Client: The target is an antibiotic biosynthesis monooxygenase from bacteria, and the binder is an antibody Fv, with each chain numbered sequentially from its first residue.
Target sequence: MYGLIAKLTAVPNKREELIKILEEGTKNMPGCRSYILAKDAADENVVWVTEIWDRAESHDASLSLATVKDSVARAKPLIAGFEKVAVTNPVGGVGFPSAS
Starting design, heavy and light chains: VH: QVQLVQSGSEVKKPGASVKVSCKASGYTFTDYLISWVRQAPGQGLEWMGWINPSNGKTKYGNNLQGRVTVTTDTSTATAYMEVRSLTSDDTAVYYCARAKPNHFNDKNQVWGQGTLVTVSS VL: DVVMTQSPLSLPVTLGQPASISCRSSQSSLNLDNLAFVNWFQQRPGQSPRRLIYKDSDRASGVPDRFSGSGSGTTFTLKISRVEAEDVGIYYCMQRSQDTSTFGQGTKVEIK

A model of the two together, with the target as the first chain:
Amino acid sequence: MYGLIAKLTAVPNKREELIKILEEGTKNMPGCRSYILAKDAADENVVWVTEIWDRAESHDASLSLATVKDSVARAKPLIAGFEKVAVTNPVGGVGFPSAS
Amino acid sequence: QVQLVQSGSEVKKPGASVKVSCKASGYTFTDYLISWVRQAPGQGLEWMGWINPSNGKTKYGNNLQGRVTVTTDTSTATAYMEVRSLTSDDTAVYYCARAKPNHFNDKNQVWGQGTLVTVSS
Amino acid sequence: DVVMTQSPLSLPVTLGQPASISCRSSQSSLNLDNLAFVNWFQQRPGQSPRRLIYKDSDRASGVPDRFSGSGSGTTFTLKISRVEAEDVGIYYCMQRSQDTSTFGQGTKVEIK
């Protein structure tokens, strides 16, 4: 499995709008096992994204989906920073997505 | 007042090296990248690379990475760019410019005055 | 490697009329893993380049509002709503990602 942990920073007062756009655009991505958006507890502009994919190729392919491209185009003006914090190989845990 | 002041023009022979300095003032030197751009006579701008003075990290353009070295001296707030093994194709004005490390917030770029390097036999 | 293609390369303009310059990137700016932004620079004769636009559409400090940037994905446009005599020079687009920057070829703007 392919995992990704990213930190997005929103333009001031735009975090909620950014989250809505990303939630809409990331539904129904082939090979995506988990896609979790979380507000940072201390910084009002920070969103954490935690992703699990069956493989890296599925993640790369998702960037070509029309819905993802459209959402990224709408989100881009609301983004003040992006950091890929970690690339991981998820192995298990409570709530771990199974192949189904 | 933010300034980048570059060293004077240079005339070099093919095969020599040149080192251009860029002295920064009016801001915290380690908060910004120093980017290097060159422009051959009558030609467009070519990005050469950058250095982050806070950690010494560098990135270079693909065409110049083997011959170009960028460095800094944080005690003097000065950046340096060296081109080795000069040919006549390296005749250009060389600019330094500062840029935010975060490319999402790169509003206030400042450029040096440029340094003409002429390579001739 | 990113290639930025400007059109036109030479743009004769009439004072007081609008002007438009296009820039196309070989790599989409919308890759979330490596978001990139288009910048626009002006170089007046004998001067260092000056940033006009950053973050695709935001004007830099001190840039008149007759300059505007737009675009998304691979295609970007710089517009001058009313050309003034001081707008003569060469205009460059540049795509900047986290690690790299790439200039277009330039567009020479001149008064006809």
Every structure and outcome discussed here is computed, and no experiment has yet tested any of them. Evaluate the effect of light L30A, in CDR-L1, on the affinity of the binder for the target.

Consultant: No discernible effect on affinity is predicted. Leu30 packs on the target's Val72 and Ala73, while Ala30 sits against the target's Leu63 and Lys69 instead. One modest set of contacts replaces another, which may be why little changes. The working design keeps Leu30.

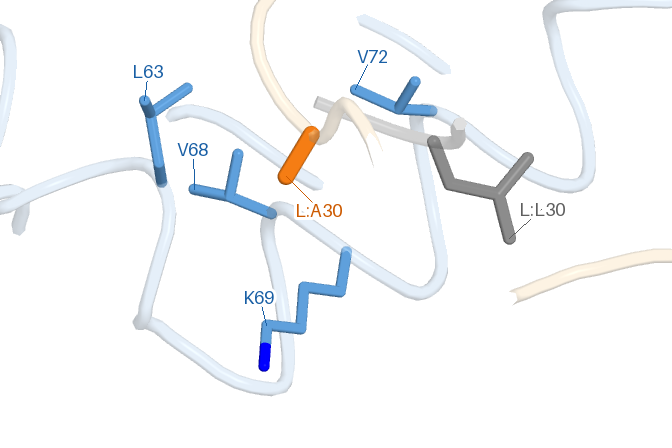
Light L30A, with the old side chain in gray, the new one in orange and the target's Leu63, Val68, Lys69 and Val72 in blue, the old binder being laid onto the new pose. Each close-up shows one of several predicted models, with close polar atoms joined by dashes; the description keeps to bonds found in a majority of the models.

Client: Can you tell me whether binding gets worse or better with the heavy H103T mutant, in CDR-H3?

Consultant: Most likely neither, according to the predictions. His103 has no lasting contact with the target, whereas the Thr103 side chain hydrogen-bonds to the backbone of the target's Ala80. Nearby, Asn102 gives up its own side-chain bond to that backbone, and Phe104 swaps packing on the target's Ile79 for a backbone pairing with Ala80. Gains and losses plausibly cancel. His103 stays.

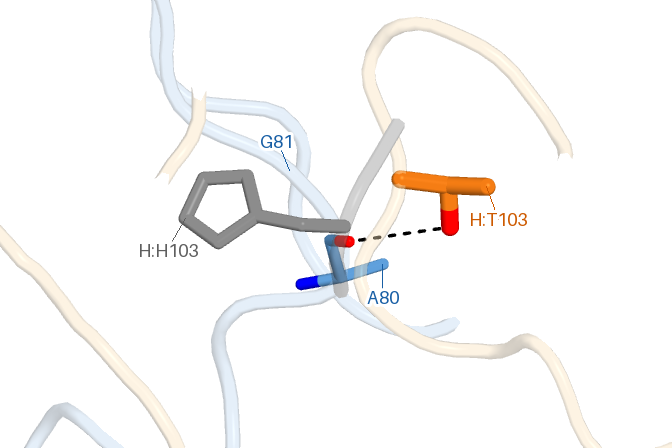
Heavy H103T beside the target's Ala80 and Gly81, with the old binder laid onto the new pose.

Client: How would light L30D change the interaction with the target?

Consultant: It is predicted to strengthen it. Leu30 offers only packing on the target's Val72 and Ala73; Asp30 forms a salt bridge with the target's Lys76. Opposite charges meeting there probably help. The heavy loop also shifts: Asn102 now pairs backbone to backbone with the target's Phe82 and packs on Glu83, and Phe104 pairs with Ala80 but leaves Ile79. The working design now carries Asp30.

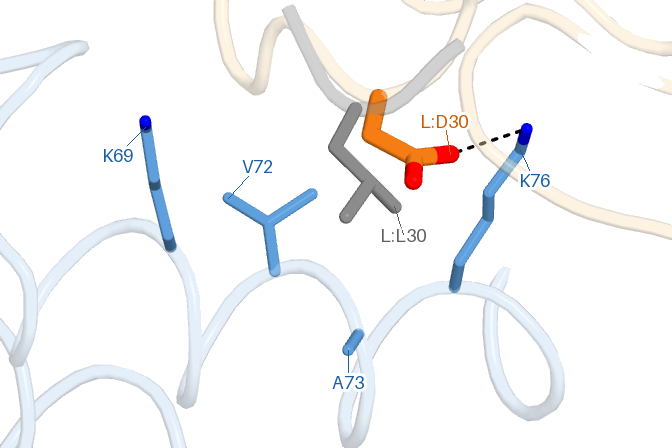
Light L30D with the target's Lys69, Val72, Ala73 and Lys76.

Client: Evaluate the effect of light D56K, in CDR-L2, on affinity.

Consultant: Affinity is expected to decrease. Asp56 holds a salt bridge with the target's Lys76, and Lys56 makes no lasting contact at all. A positive side chain is a poor partner for a lysine, which likely accounts for the loss. Asn102 and Phe104 of the heavy chain also drop their backbone pairings with the target's Phe82 and Ala80. Asp56 remains.

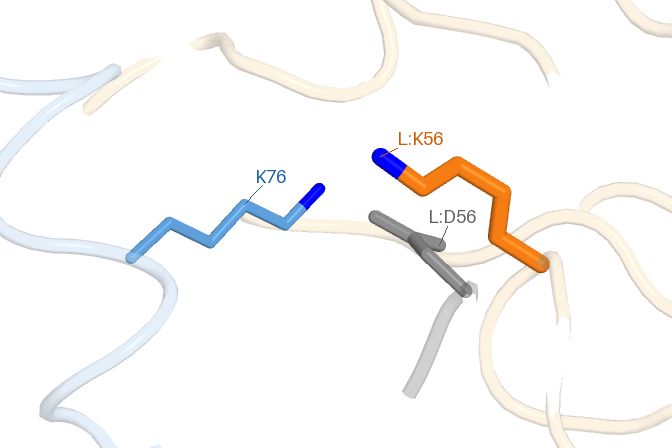
Light D56K near the target's Lys76.

Client: Does binding get worse or better with the neighbouring substitution, light K55F?

Consultant: Neither, most likely, in the model. The Lys55 side chain hydrogen-bonds to the backbone of the target's Pro77 and Ile79; Phe55 packs on the same two residues and on Val11. Greasy contact seems to stand in for the lost polar one, while Asn102 trades its contacts with the target's Phe82 and Glu83 for packing on Ala80. The working design keeps Lys55.

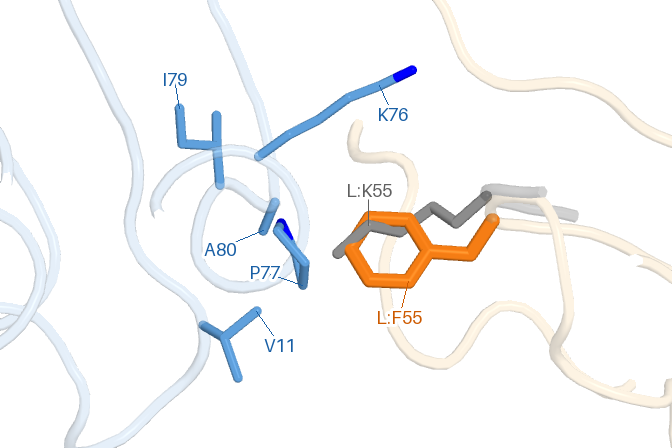
Light K55F with the target's Val11, Lys76, Pro77, Ile79 and Ala80.

Client: How would three CDR-L1 substitutions together, light N31D, L35E and F37W, change the interaction?

Consultant: They are predicted to weaken it severely. In the working design Asn31 grazes the target's Leu63, Leu35 packs on Lys76 and Ile79, and Phe37 packs on Lys76. The mutant has no reliably predicted placement, so its contacts can't be compared. Putting a charge at 35, where leucine meets Ile79, may be costly, but no single substitution can be blamed. None is adopted.

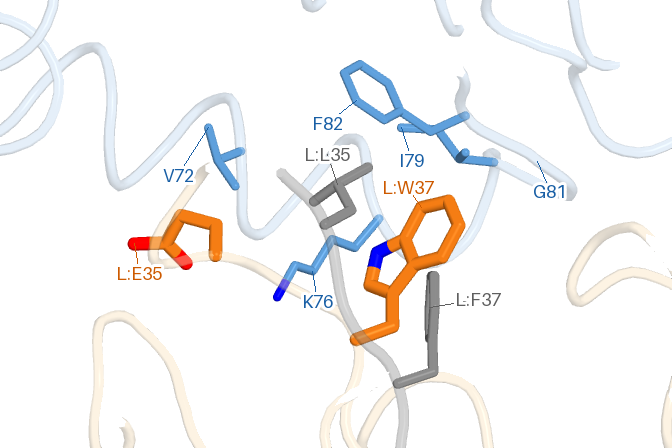
Light L35E and F37W with the target's Val72, Lys76, Ile79, Gly81 and Phe82.

Client: Evaluate the effect of light F37Y alone on affinity.

Consultant: No discernible effect is predicted. Tyr37 still packs on the target's Lys76, as Phe37 does, and its side chain adds a hydrogen bond to that residue's backbone. Meanwhile heavy Asn102 and Phe104 lose their backbone pairings with the target's Phe82 and Ala80, which may offset the gain. Phe37 stays.

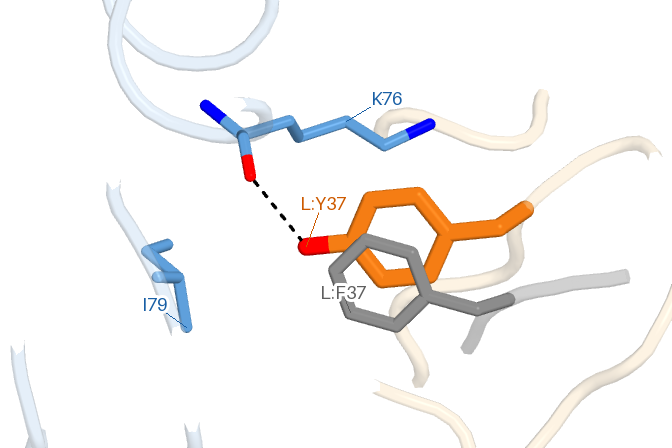
Light F37Y beside the target's Lys76 and Ile79.

Client: Does binding get worse or better when heavy F104L is combined with light D33K and N34D?

Consultant: Worse, most likely, by the predictions. Phe104 pairs with the backbone of the target's Ala80 and packs on Gly81 and Phe82; Leu104 only packs, on Ile79, Ala80 and Gly81. Lys33 keeps Asp33's packing on the target's His59 and gains a salt bridge with Asp60, while Asp34 adds only faint touches. Asn102 also lets go of the target's Phe82 and Glu83. Losses in the heavy loop may outweigh the new salt bridge, though the three effects can't be separated. The working design is unchanged.

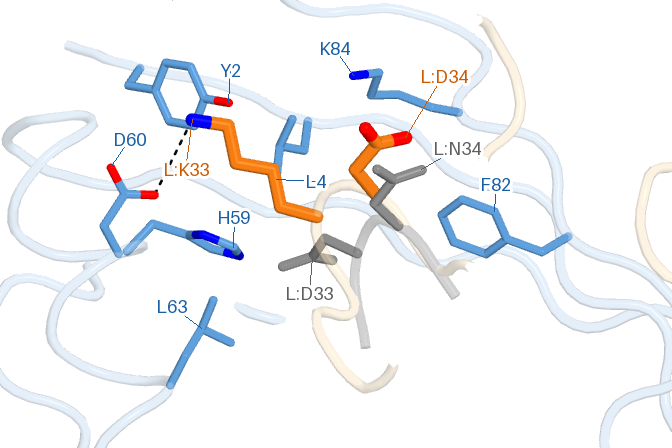
Light D33K and N34D with the target's Tyr2, Leu4, His59, Asp60, Leu63, Phe82 and Lys84.

Client: How would heavy N105E with light D33S and D56F change the interaction?

Consultant: It is expected to become much weaker. Before the change, Asn105 packs on the target's Ala80, Asp33 packs on His59, and Asp56 bridges to Lys76. Afterwards the model finds no dependable placement. Phe56 can't supply the negative charge that Lys76 meets in Asp56, a plausible contributor, but the trio hides each share. All three original residues stay.

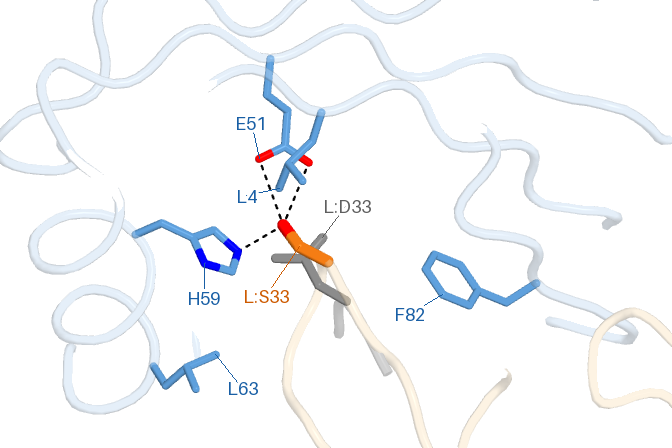
Light D33S with the target's Leu4, Glu51, His59, Leu63 and Phe82.

Client: Evaluate the effect of light L35I on affinity.

Consultant: Affinity is predicted to increase. Leu35 packs on the target's Lys76 and Ile79; Ile35 keeps Lys76 and exchanges Ile79 for Phe82. Asp30 also comes to pack on the target's Ala73. The two side chains are equally greasy and the same size, so these contacts only partly explain the gain. The working design now carries Asp30 and Ile35.

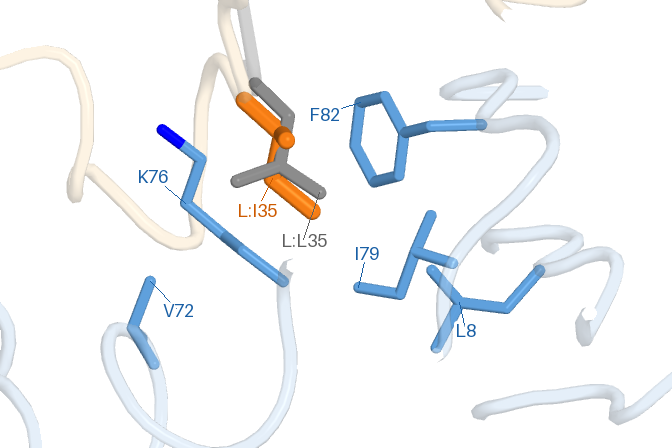
Light L35I with the target's Leu8, Val72, Lys76, Ile79 and Phe82.

Client: Does binding get worse or better with heavy K100P and H103T plus light Q98E, in CDR-L3?

Consultant: Much worse, most likely, in the model. Position 100 has no lasting contact either way. The His103 side chain now bonds to the backbone of the target's Ala80, and Thr103 loses that. Gln98 packs on the target's Glu83 and bonds to the backbone of Lys84; Glu98 here does neither. The backbone pairings of Asn102 and Phe104 go too. So much lost polar contact fits the fall, without assigning it to one substitution. None is kept.

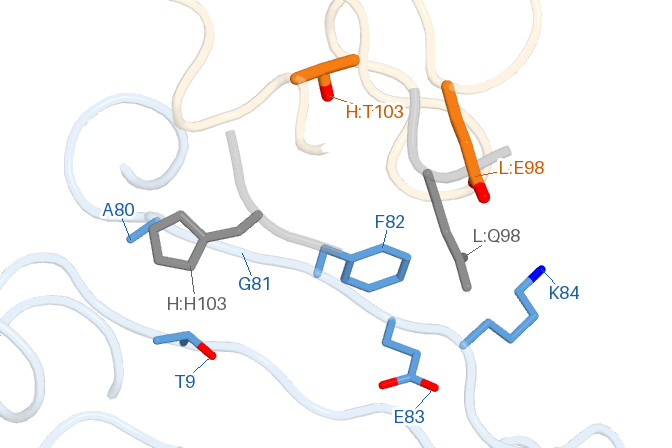
Heavy H103T and light Q98E with the target's Thr9, Ala80, Gly81, Phe82, Glu83 and Lys84.

Client: How would heavy N52K, in CDR-H2, and heavy P101Y, in CDR-H3, act together with light Q98E?

Consultant: They are predicted to weaken the interaction. Neither heavy position has a lasting contact before or after. Glu98 retains Gln98's packing on the target's Glu83 and its bond to the Lys84 backbone, though it now sits near Glu83's like charge. With so little altered, the contacts don't settle the cause. The working design stays as it is.

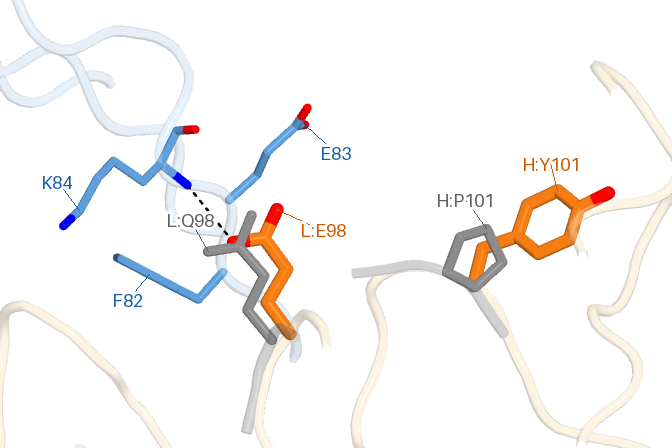
Heavy P101Y and light Q98E with the target's Phe82, Glu83 and Lys84.

Client: Evaluate the effect of heavy N102G with light D30L and Q98E on affinity.

Consultant: A large decrease in affinity is predicted. Gly102 keeps the backbone pairing with the target's Phe82 but loses Asn102's packing on Glu83. Leu30 keeps Asp30's packing on the target's Val72 and Ala73 but not its salt bridge with Lys76. Glu98 holds the contacts of Gln98. Losing the charge pair probably hurts, though N102G may share the blame. All three are dropped.

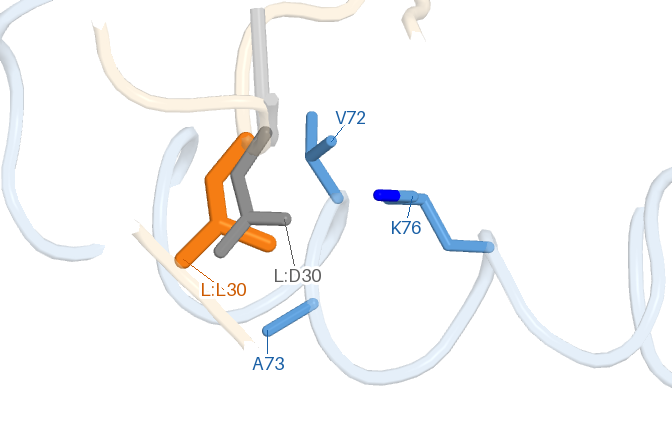
Light D30L with the target's Val72, Ala73 and Lys76.

Client: Does binding get worse or better with light N31L, A36S and Q98E together?

Consultant: Better, most likely, by the predictions. Asn31 only brushes the target's Leu63 and Val72, whereas Leu31 packs properly on Leu63. Ser36 keeps Ala36's backbone bond to the target's Lys76. Glu98 keeps its earlier contacts and adds packing on Phe82 and Lys84. Asp33, however, gives up its salt bridge with the target's Lys84. Leucine meeting leucine may help, but the gain belongs to the set. The working design now carries Asp30, Leu31, Ile35, Ser36 and Glu98.

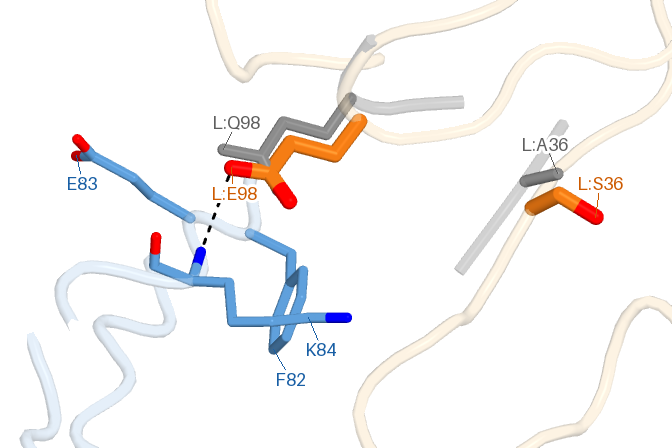
Light A36S and Q98E with the target's Phe82, Glu83 and Lys84.

Client: How would heavy N102G and H103D, with light L31N, change the interaction?

Consultant: They are predicted to weaken it greatly. Gly102 again loses packing on the target's Glu83. His103 bonds to the backbone of Ala80 and packs there, while Asp103 merely grazes it. Asn31 gives up the firm packing on the target's Leu63. Contact thins in both chains, which fits the drop, but the shares are unknown. The working design stands.

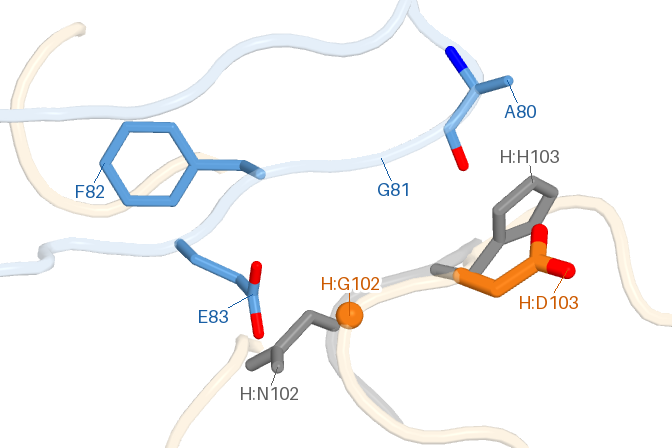
Heavy N102G and H103D with the target's Ala80, Gly81, Phe82 and Glu83.

Client: Evaluate the effect of heavy N52K by itself on affinity.

Consultant: No discernible effect is predicted. Neither Asn52 nor Lys52 has a lasting contact with the target, and distance from the interface probably explains the indifference. The only gain is light Leu31 packing on the target's Lys69. Asn52 stays.

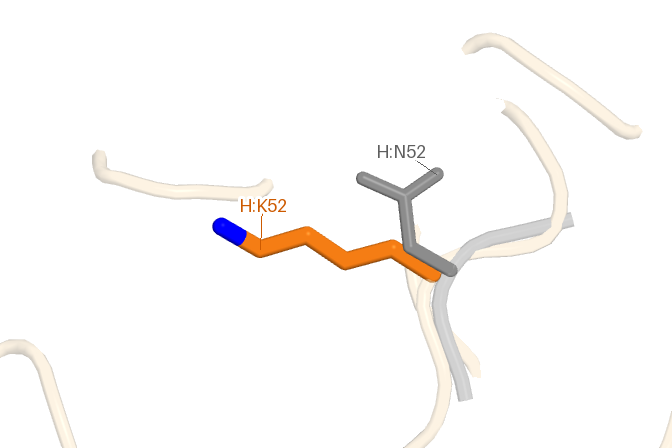
Heavy N52K, with no target residue close enough to be drawn.

Client: Does binding get worse or better with heavy P101Y by itself?

Consultant: Neither, most likely, in the model. Pro101 makes no lasting contact; Tyr101 hydrogen-bonds to the target's Glu83, as Asn102 now does too. Why these bonds bring no predicted benefit isn't clear from the contacts. Pro101 stays.

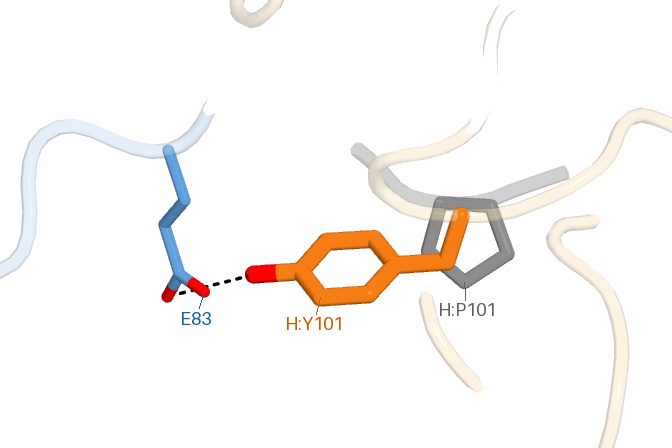
Heavy P101Y beside the target's Glu83.

Client: How would light S28G, S29L and D33I together change the interaction?

Consultant: They are expected to weaken it greatly. Ser28 lightly touches the target's Lys69, and Gly28 doesn't. Ser29 bonds to Lys76 through both backbone and side chain; Leu29 keeps only the backbone bond. Ile33 packs on the target's Leu4, His59 and Lys84 but loses Asp33's hydrogen bond to His59. The lost polar contacts may matter, though the contributions can't be split. None is adopted.

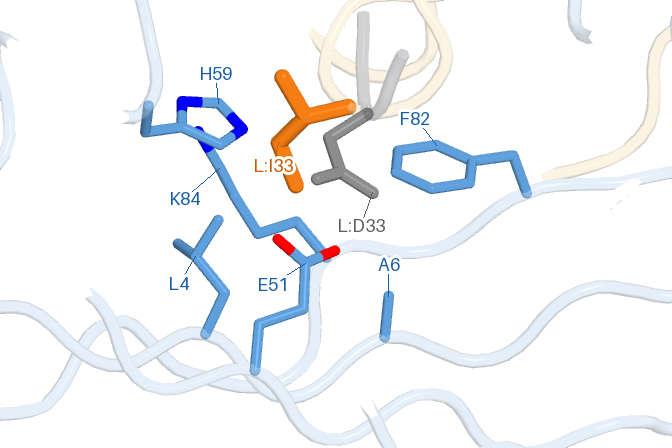
Light D33I with the target's Leu4, Ala6, Glu51, His59, Phe82 and Lys84.

Client: Which design is the overall best?

Consultant: The working design with light L30D, N31L, L35I, A36S and Q98E, its heavy chain unchanged. It is predicted to bind far better than the starting design.
Final design, heavy and light chains: VH: QVQLVQSGSEVKKPGASVKVSCKASGYTFTDYLISWVRQAPGQGLEWMGWINPSNGKTKYGNNLQGRVTVTTDTSTATAYMEVRSLTSDDTAVYYCARAKPNHFNDKNQVWGQGTLVTVSS VL: DVVMTQSPLSLPVTLGQPASISCRSSQSSDLLDNISFVNWFQQRPGQSPRRLIYKDSDRASGVPDRFSGSGSGTTFTLKISRVEAEDVGIYYCMQRSEDTSTFGQGTKVEIK

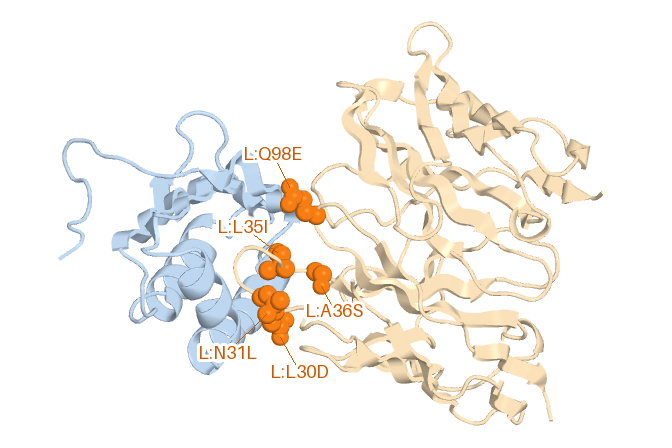
The whole final complex, target in pale blue and binder in pale orange, with the side chains that differ from the start as orange spheres.

Client: What does this target want from a binder?

Consultant: The predictions favor negative charge around the target's Lys76: aspartate at light 30 and at light 56, where lysine is predicted to be harmful. Light 35 favors isoleucine over leucine, and glutamate there appears only in a failing set. Leucine at light 31 looks useful against the target's Leu63, though it was never tested alone.

In the heavy chain, residues 102 to 105 line the target's strand from Ala80 to Glu83, so Asn102, His103, Phe104 and Asn105 are best left alone. Changes there mostly come in sets that fare worse; H103T alone is neutral, but only in the starting design. Light Ser29 and Asp33 also deserve caution, since the sets that alter them all do worse.

Light 37 tolerates tyrosine, light 55 tolerates phenylalanine, and heavy 52 and 101 accept single changes without predicted gain. Glutamate at light 98 is unresolved, because it appears in both better and worse sets.